Client: The site has a phenylalanine in a loop beside a helical surface. The target is Enterocin A Immunity from unclassified Lachnospiraceae, possibly one domain of it, and the binder is an antibody Fv.

Target: MNKFKKDTLLPILYDLALDETTQEDERKIIIDAKNRLETGEDFLTTVSKLKGGLMIVSADHILTENVLKLYSELLRQYPKRDIFGLPGGFIV

Starting Fv: VH: EVQLQQSGAELVRPGALVKLSCKASGFTITDHGMHWVKQRPEQGLELIGWIYPGKGITIYDPKFQDKASITADTSSNTAYLQLSSLTSEDTAVYYCARLIGPKRDYWGQGTTLTVSS VL: DIKMTQSPSSMSASLGESVTITCKASRDIDDFLSWYQQKPWKSPKTLIYYTEYLKDGVPSRFSGSGSGQDYSLTISSLESDDTATYYCLQIDNLNGTFGSGTKLELK

Structure prediction before any mutation:
Amino acid sequence: MNKFKKDTLLPILYDLALDETTQEDERKIIIDAKNRLETGEDFLTTVSKLKGGLMIVSADHILTENVLKLYSELLRQYPKRDIFGLPGGFIV
Amino acid sequence: EVQLQQSGAELVRPGALVKLSCKASGFTITDHGMHWVKQRPEQGLELIGWIYPGKGITIYDPKFQDKASITADTSSNTAYLQLSSLTSEDTAVYYCARLIGPKRDYWGQGTTLTVSS
Amino acid sequence: DIKMTQSPSSMSASLGESVTITCKASRDIDDFLSWYQQKPWKSPKTLIYYTEYLKDGVPSRFSGSGSGQDYSLTISSLESDDTATYYCLQIDNLNGTFGSGTKLELK
Repeated sequence: MNKFKKDTLLPILYDLALDETTQEDERKIIIDAKNRLETGEDFLTTVSKLKGGLMIVSADHILTENVLKLYSELLRQYPKRDIFGLPGGFIV
Repeated sequence: EVQLQQSGAELVRPGALVKLSCKASGFTITDHGMHWVKQRPEQGLELIGWIYPGKGITIYDPKFQDKASITADTSSNTAYLQLSSLTSEDTAVYYCARLIGPKRDYWGQGTTLTVSS
Repeated sequence: DIKMTQSPSSMSASLGESVTITCKASRDIDDFLSWYQQKPWKSPKTLIYYTEYLKDGVPSRFSGSGSGQDYSLTISSLESDDTATYYCLQIDNLNGTFGSGTKLELK
């Protein structure tokens, strides 16, 4: 998959925010990222926040299928070092 | 309901060894980071370390690497903190916790350890 | 090895005021910062995770903000129940680091 741009990421965030299977902790992170992109915040900063938020949620539970697809691609494009209590990232 | 139930207060002599326990309910510790935190009387919080049992990973703050041993028993869903060569500096409340995740930052009630002659 | 500088170490404020507590990291911690409240003889209680997200059940008068190295906890409309010690925690490495704490008292 090509690197995300605002025009390719924003529709994915809309779809996930409206998807009934998205859990509330996941939805909170996704809506925040969507709103940041819509208000013109820096794209790379927004991606970093989205990735980190989903990483924190993944420490609690296995992400829903469609959110996990987004998260896995974010980690592939924008790798993150190990954090406190979640070694090696969370990839199924 | 997630709960972390810690073992009772300990009064021990200098030079002794103690093993504190933290039994989890409402989740399986295998797939989570379980953290230990020290708080001396009238002092701040210090991280001792954490264990991720399902990946076989244990991390210690360097300050505690020769003092603490963190283990887990997944069959009893219990994490342990062992402290050796006890001195008055080890007198503290010890907390177990899960310190990551939006719904799973839970703290045990704490175990008071008193080291006295 | 990440150092956290928390300030102030203590403060007094009146009911209904707003206060701000700050934590500065020795490097960019990518928003991986949480805030905790601890009352005497009680376990710490999580207020905010990942810089700005309130844990369920935490009143909305608590808010978190920041980015990079600089993070803040703001408590608006102070109530007497807010008398406590507050700690930040950064988790952007394997060890993690607590701030030194801020003792808040109501006048």

How does that phenylalanine meet the antibody?

Consultant: It is F84, lying against VH H35, VH L47, VH W50, VH L99 and VL I91. Numbering is sequential along each chain, and residues without VH or VL are the target's. All structures and binding outcomes here are predicted, not measured. Each mutant is compared with the baseline, the best design so far.

Client: What about VL Y53R+L94Y?

Consultant: Predicted affinity falls steeply. VL Y53 rests on K28 and I29 and hydrogen-bonds to D32, while VL L94 touches D82. Arginine near K28 may be repelled, but the mutant has no reliable pose to show it.

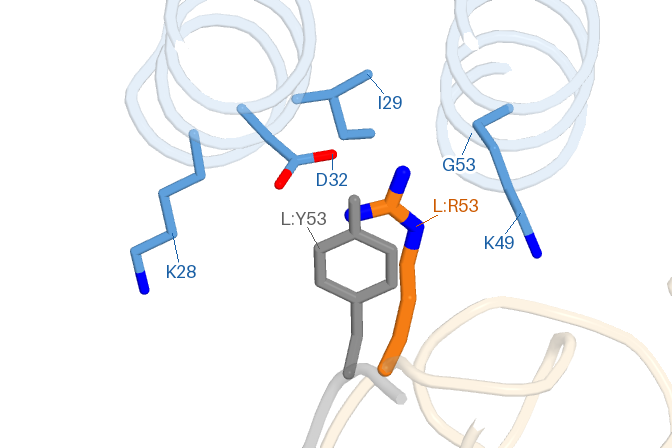
VL Y53R near K28, I29 and D32, with the old side chain gray, the new orange and target residues blue. Here and below, any dashes link polar atoms that lie close in one sampled model; some don't hold up in repeat predictions, and the text doesn't count them.

Client: And VH I57F+L99F?

Consultant: That is predicted to be harmful. VH I57 contacts P87, and VH L99 contacts F84. Bulkier rings could crowd either spot, though the new arrangement is uncertain.

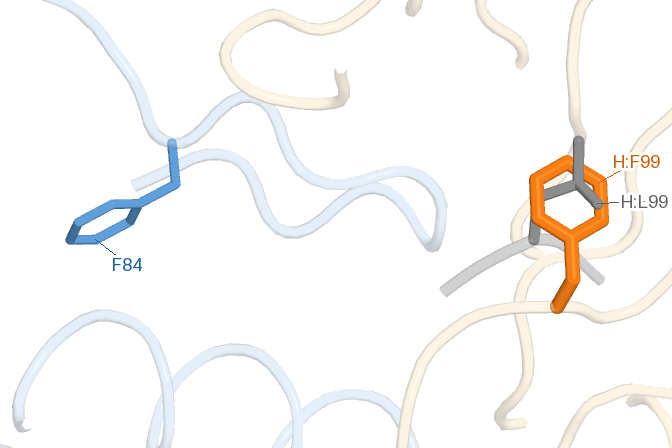
VH L99F beside F84.

Client: How does VL Y50L+G96Y fare?

Consultant: Predicted binding is greatly reduced, with no dependable pose. VL Y50 covers K49, G52, G53 and I56 and hydrogen-bonds to the K49 backbone. Leucine lacks its flat ring and hydroxyl, and tyrosine may not fit where VL G96 grazes F84.

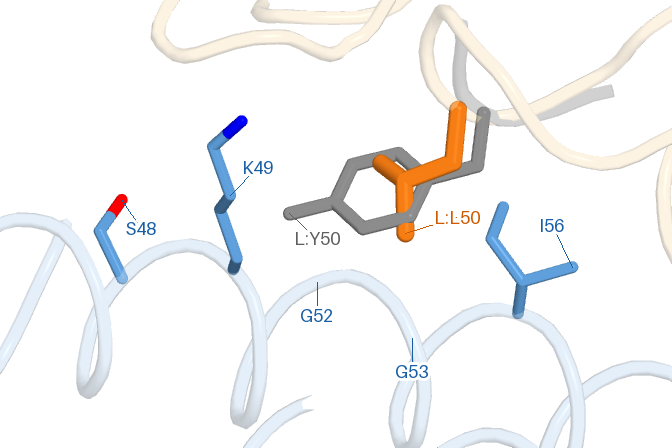
VL Y50L with K49, G52, G53 and I56.

Client: What does VH I57T+K103R+R104L do?

Consultant: Predicted affinity falls. The original residues touch P87 and D60. Threonine offers P87 less hydrophobic surface, but without a trustworthy pose the cause stays open.

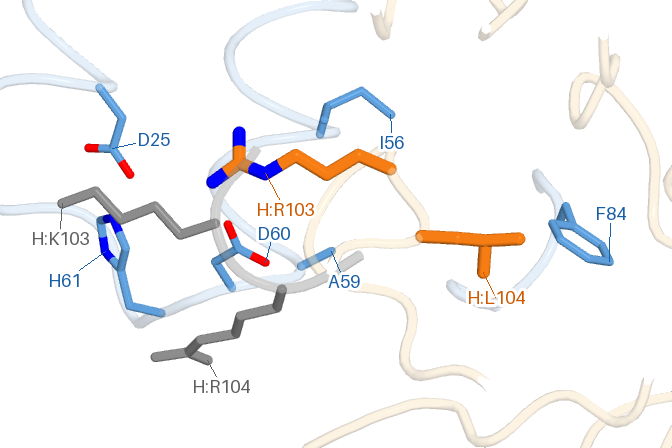
VH K103R+R104L laid onto the baseline pose near D25 and D60.

Client: And VH G33N+K103R+D105N + VL N93T?

Consultant: This is predicted to be helpful, and it becomes the baseline. VH R103 keeps the backbone hydrogen bond to D60, adding a salt bridge with D25 and a hydrogen bond to Q23. The other new residues make no steady contact, and VL backbone bonds to F84 and some P87 packing disappear. Arginine's broad charged tip plausibly helps, although the previous mutant has it too.

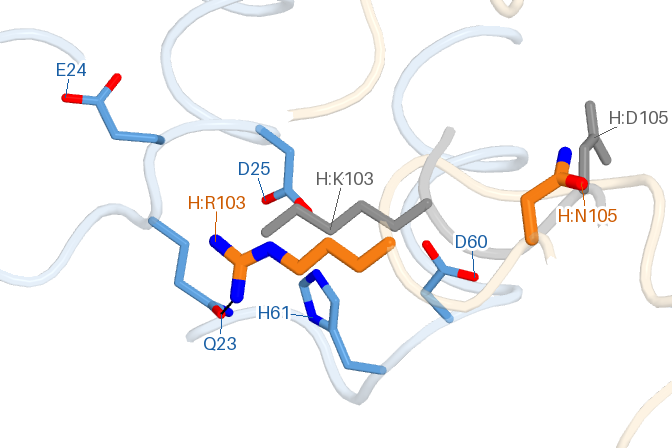
VH K103R+D105N near Q23, D25 and D60.

Client: From there, VH R104E + VL T93V?

Consultant: Predicted binding drops sharply, and the pose becomes unreliable. VH R104 lies against D60 and hydrogen-bonds with it, so glutamate may bring like charges together. VL T93 has no steady contact to lose.

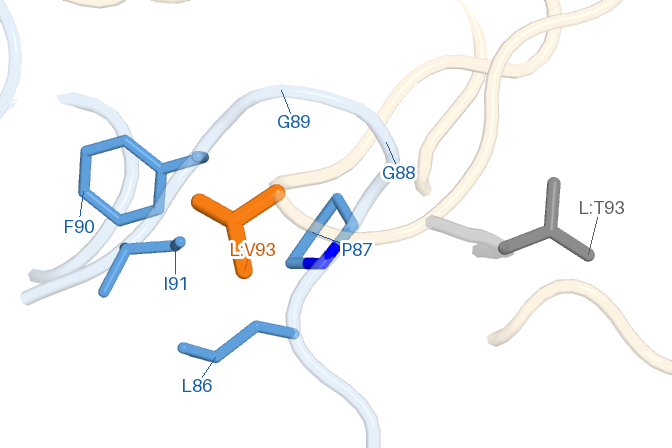
VL T93V laid onto the baseline pose near L86, P87 and G88.

Client: What about VH I100M + VL Y53M+D56W?

Consultant: They are predicted to be very harmful, leaving no credible pose. VH I100 only brushes I56, A59 and D60. The larger cost may be removing the groups that link VL Y53 to D32 and VL D56 to K28.

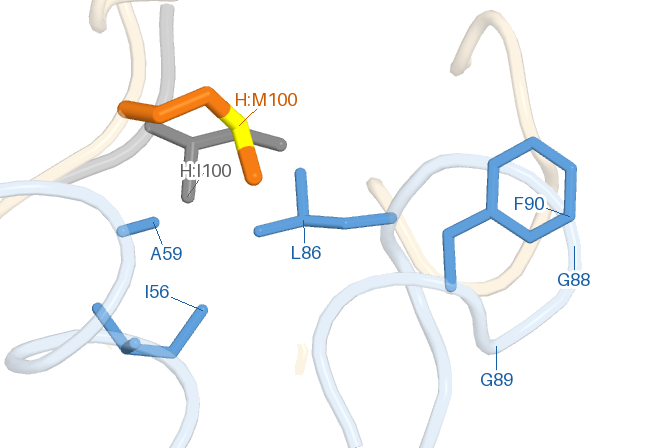
VH I100M with I56, A59 and L86.

Client: And VH H35F + VL L94T?

Consultant: Predicted affinity falls a long way. Neither position steadily touches the target in this baseline, and the mutant cannot be placed with confidence, so contacts do not explain it.

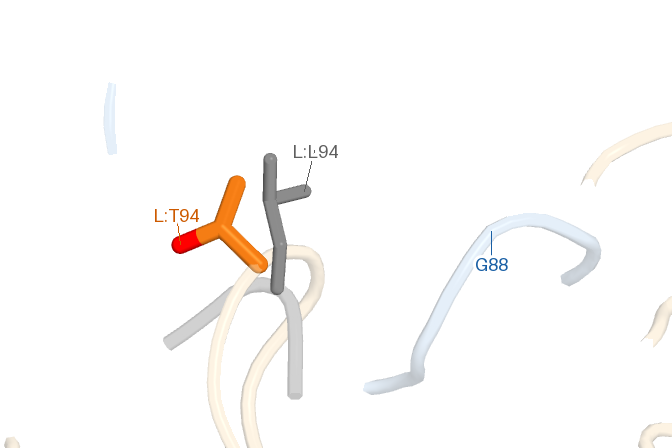
VL L94T near G88.

Client: How about VL Y50D+T93L?

Consultant: Predicted binding is much reduced, with no settled pose. VL T93 has no steady partner, but VL Y50 spans G52 and G53. Glycines leave a flat helix surface that a small, charged aspartate probably covers poorly.

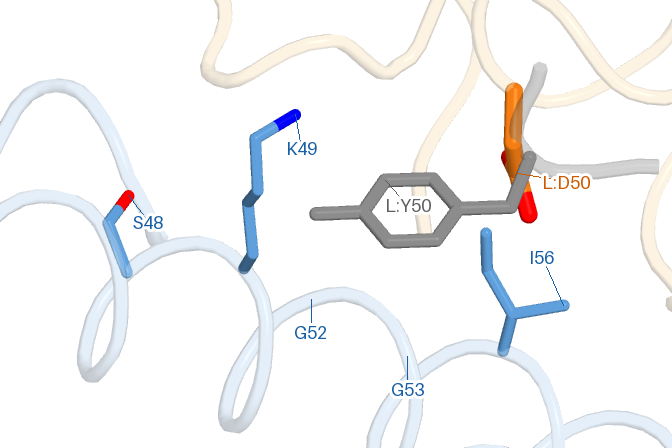
VL Y50D with K49, G52, G53 and I56.

Client: What happens with VH R104L + VL D56E+L94D?

Consultant: Predicted affinity rises greatly, making this the baseline. VL D94 gains a salt bridge with R81, while VL E56 loses the one with K28. VH L104 keeps its packing and backbone bond to D60, and VH H32 now engages D60 too. Pairing with R81 may contribute, but nothing isolates it. VH R104L also appears in an earlier losing mutant, so context seems to matter.

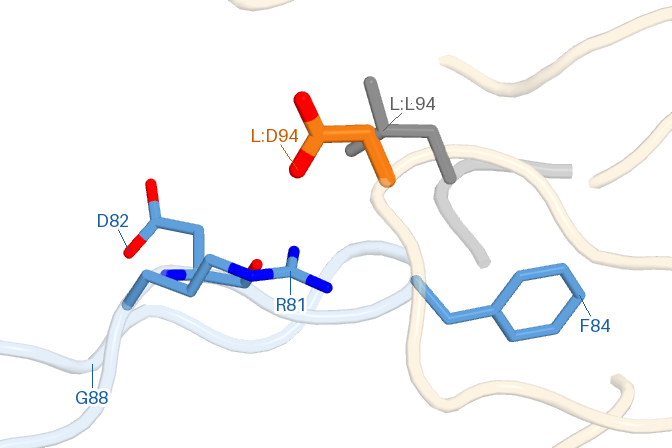
VL L94D near R81, D82 and F84.

Client: Then VL Y50R+D94G?

Consultant: That is predicted to be strongly harmful, and no pose is convincing. Glycine cannot pair with R81, and arginine replaces the ring over G52 and G53 with a positive charge near K49. Either could be responsible.

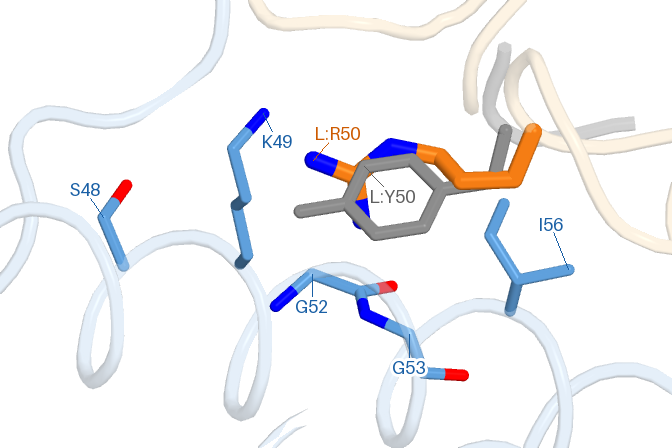
VL Y50R with K49, G52 and G53.

Client: And VH P102F + VL F32W+Y50H?

Consultant: Predicted binding is greatly reduced. The pose shifts: VH F102 reaches I29 but leaves D25, VL W32 trades K80 and I83 for M55, P87 and F90, and VL H50 loses K49 and G53. VH W50 leaves F84, and the VH R98 salt bridge with D60 breaks. The larger rings may push the antibody out of place.

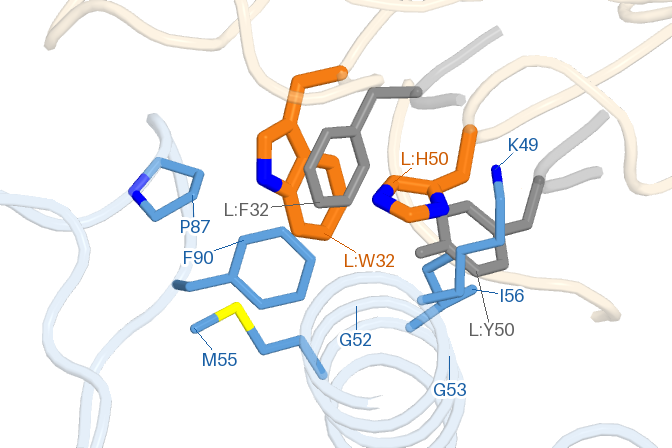
VL F32W+Y50H with G52, M55, I56, P87 and F90.

Client: What of VH P102F + VL Y50L+G96Q?

Consultant: Predicted affinity falls heavily, and the placement is uncertain. VH P102 fits against D25, I56, V57 and D60, and its rigidity may shape the loop. The mutant also removes the VL Y50 ring and adds bulk beside F84, so the causes cannot be separated.

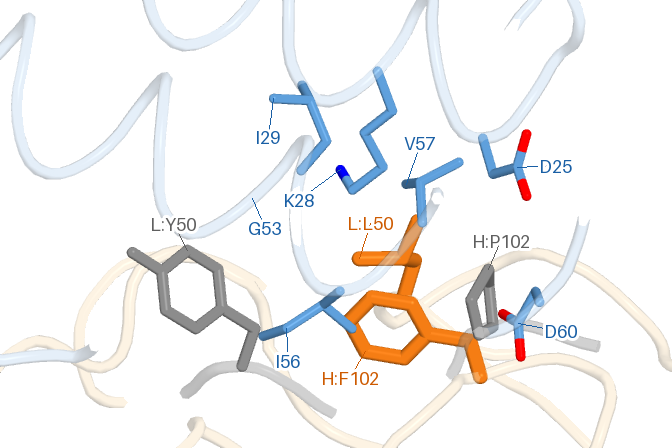
VH P102F + VL Y50L near D25, G53, I56 and V57.

Client: And VH P102L + VL L54F+L89V?

Consultant: The combination is predicted to be very harmful, with no clear pose. VL L54 and VL L89 only skim K28 and F84, respectively. That makes the lost proline a suspect, though internal antibody packing could also suffer.

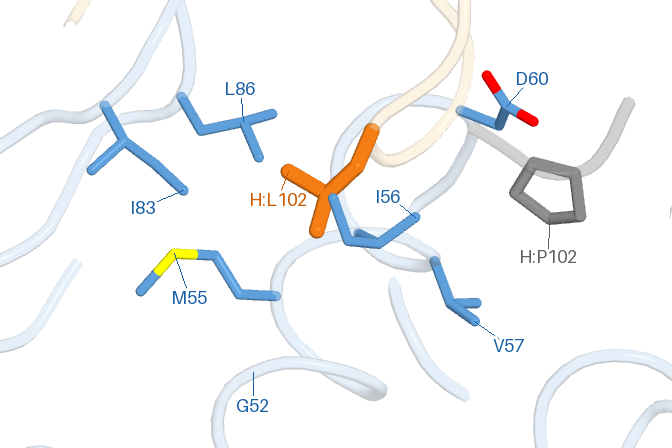
VH P102L laid onto the baseline pose near I56, V57 and D60.

Client: How does VH Y52D + VL E56D do?

Consultant: Predicted binding is improved, and the baseline takes both mutations. Returning to VL D56 restores the K28 salt bridge, suggesting the shorter acid fits better there. VH D52 gives up a faint G85 contact, and VL D92 regains its salt bridge with R81. Neither mutation earns the credit alone.

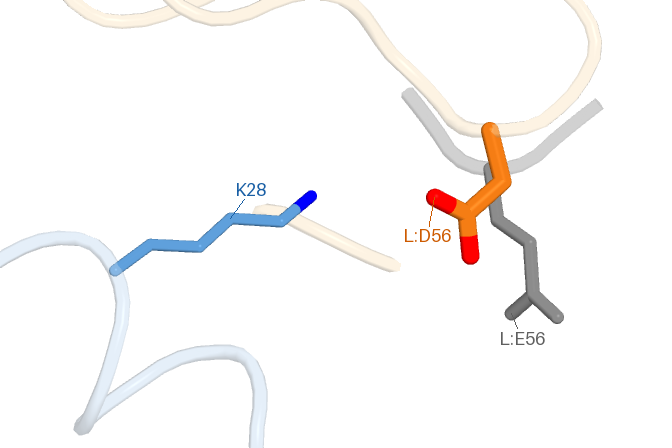
VL E56D beside K28.

Client: What about VL F32L+I91L?

Consultant: Predicted affinity drops steeply. VL L32 keeps M55 and I56 but loses G52, K80 and I83. VL L91 leaves F84 and only grazes I83 and L86. Both remain hydrophobic, so shape appears to matter.

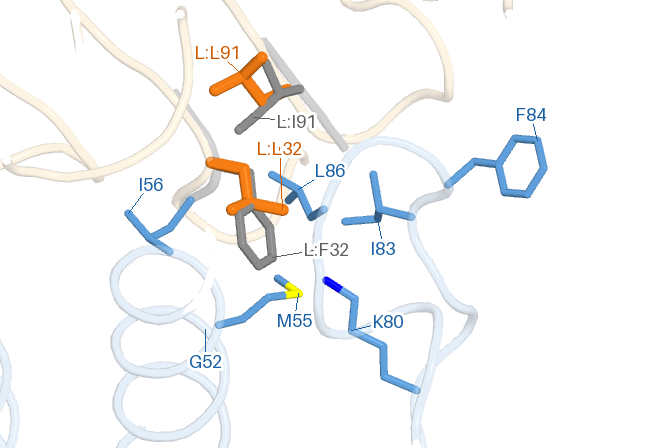
VL F32L+I91L with M55, I56, I83 and F84.

Client: Which design is best overall?

Consultant: The one carrying VH G33N+Y52D+K103R+R104L+D105N + VL N93T+L94D. Its modelled interface is confident, and its predicted binding is far better than the start's.

Final Fv: VH: EVQLQQSGAELVRPGALVKLSCKASGFTITDHNMHWVKQRPEQGLELIGWIDPGKGITIYDPKFQDKASITADTSSNTAYLQLSSLTSEDTAVYYCARLIGPRLNYWGQGTTLTVSS VL: DIKMTQSPSSMSASLGESVTITCKASRDIDDFLSWYQQKPWKSPKTLIYYTEYLKDGVPSRFSGSGSGQDYSLTISSLESDDTATYYCLQIDTDNGTFGSGTKLELK

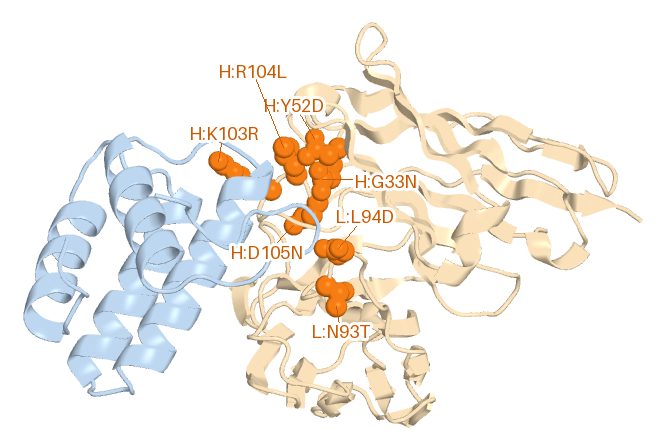
The final complex, with the target pale blue, the binder pale orange and side chains differing from the start as orange spheres.

Client: So what does this target want?

Consultant: The predictions favor a snug, largely hydrophobic pocket for F84, built from VH H35, VH L47, VH W50, VH L99, VH I100 and VL I91. They favor the rings of VL F32 and VL Y50 over the helix around G52 and I56, VL Y53 at I29 and D32, and compact VH P102 against V57.

Around that core, they favor matched charges: VH R98 for D60, VH R103 for D25, and acids at VL D30, VL D31, VL E52, VL D56 and VL D92 for K28, R36, K49, K80 and R81. VL D94 arrives with the largest predicted gain, though its salt bridge is absent from the final model.

They disfavor replacing those rings or the proline, crowding F84, and placing an acid beside D60. Since the mutations come in groups, each single-position preference remains an inference.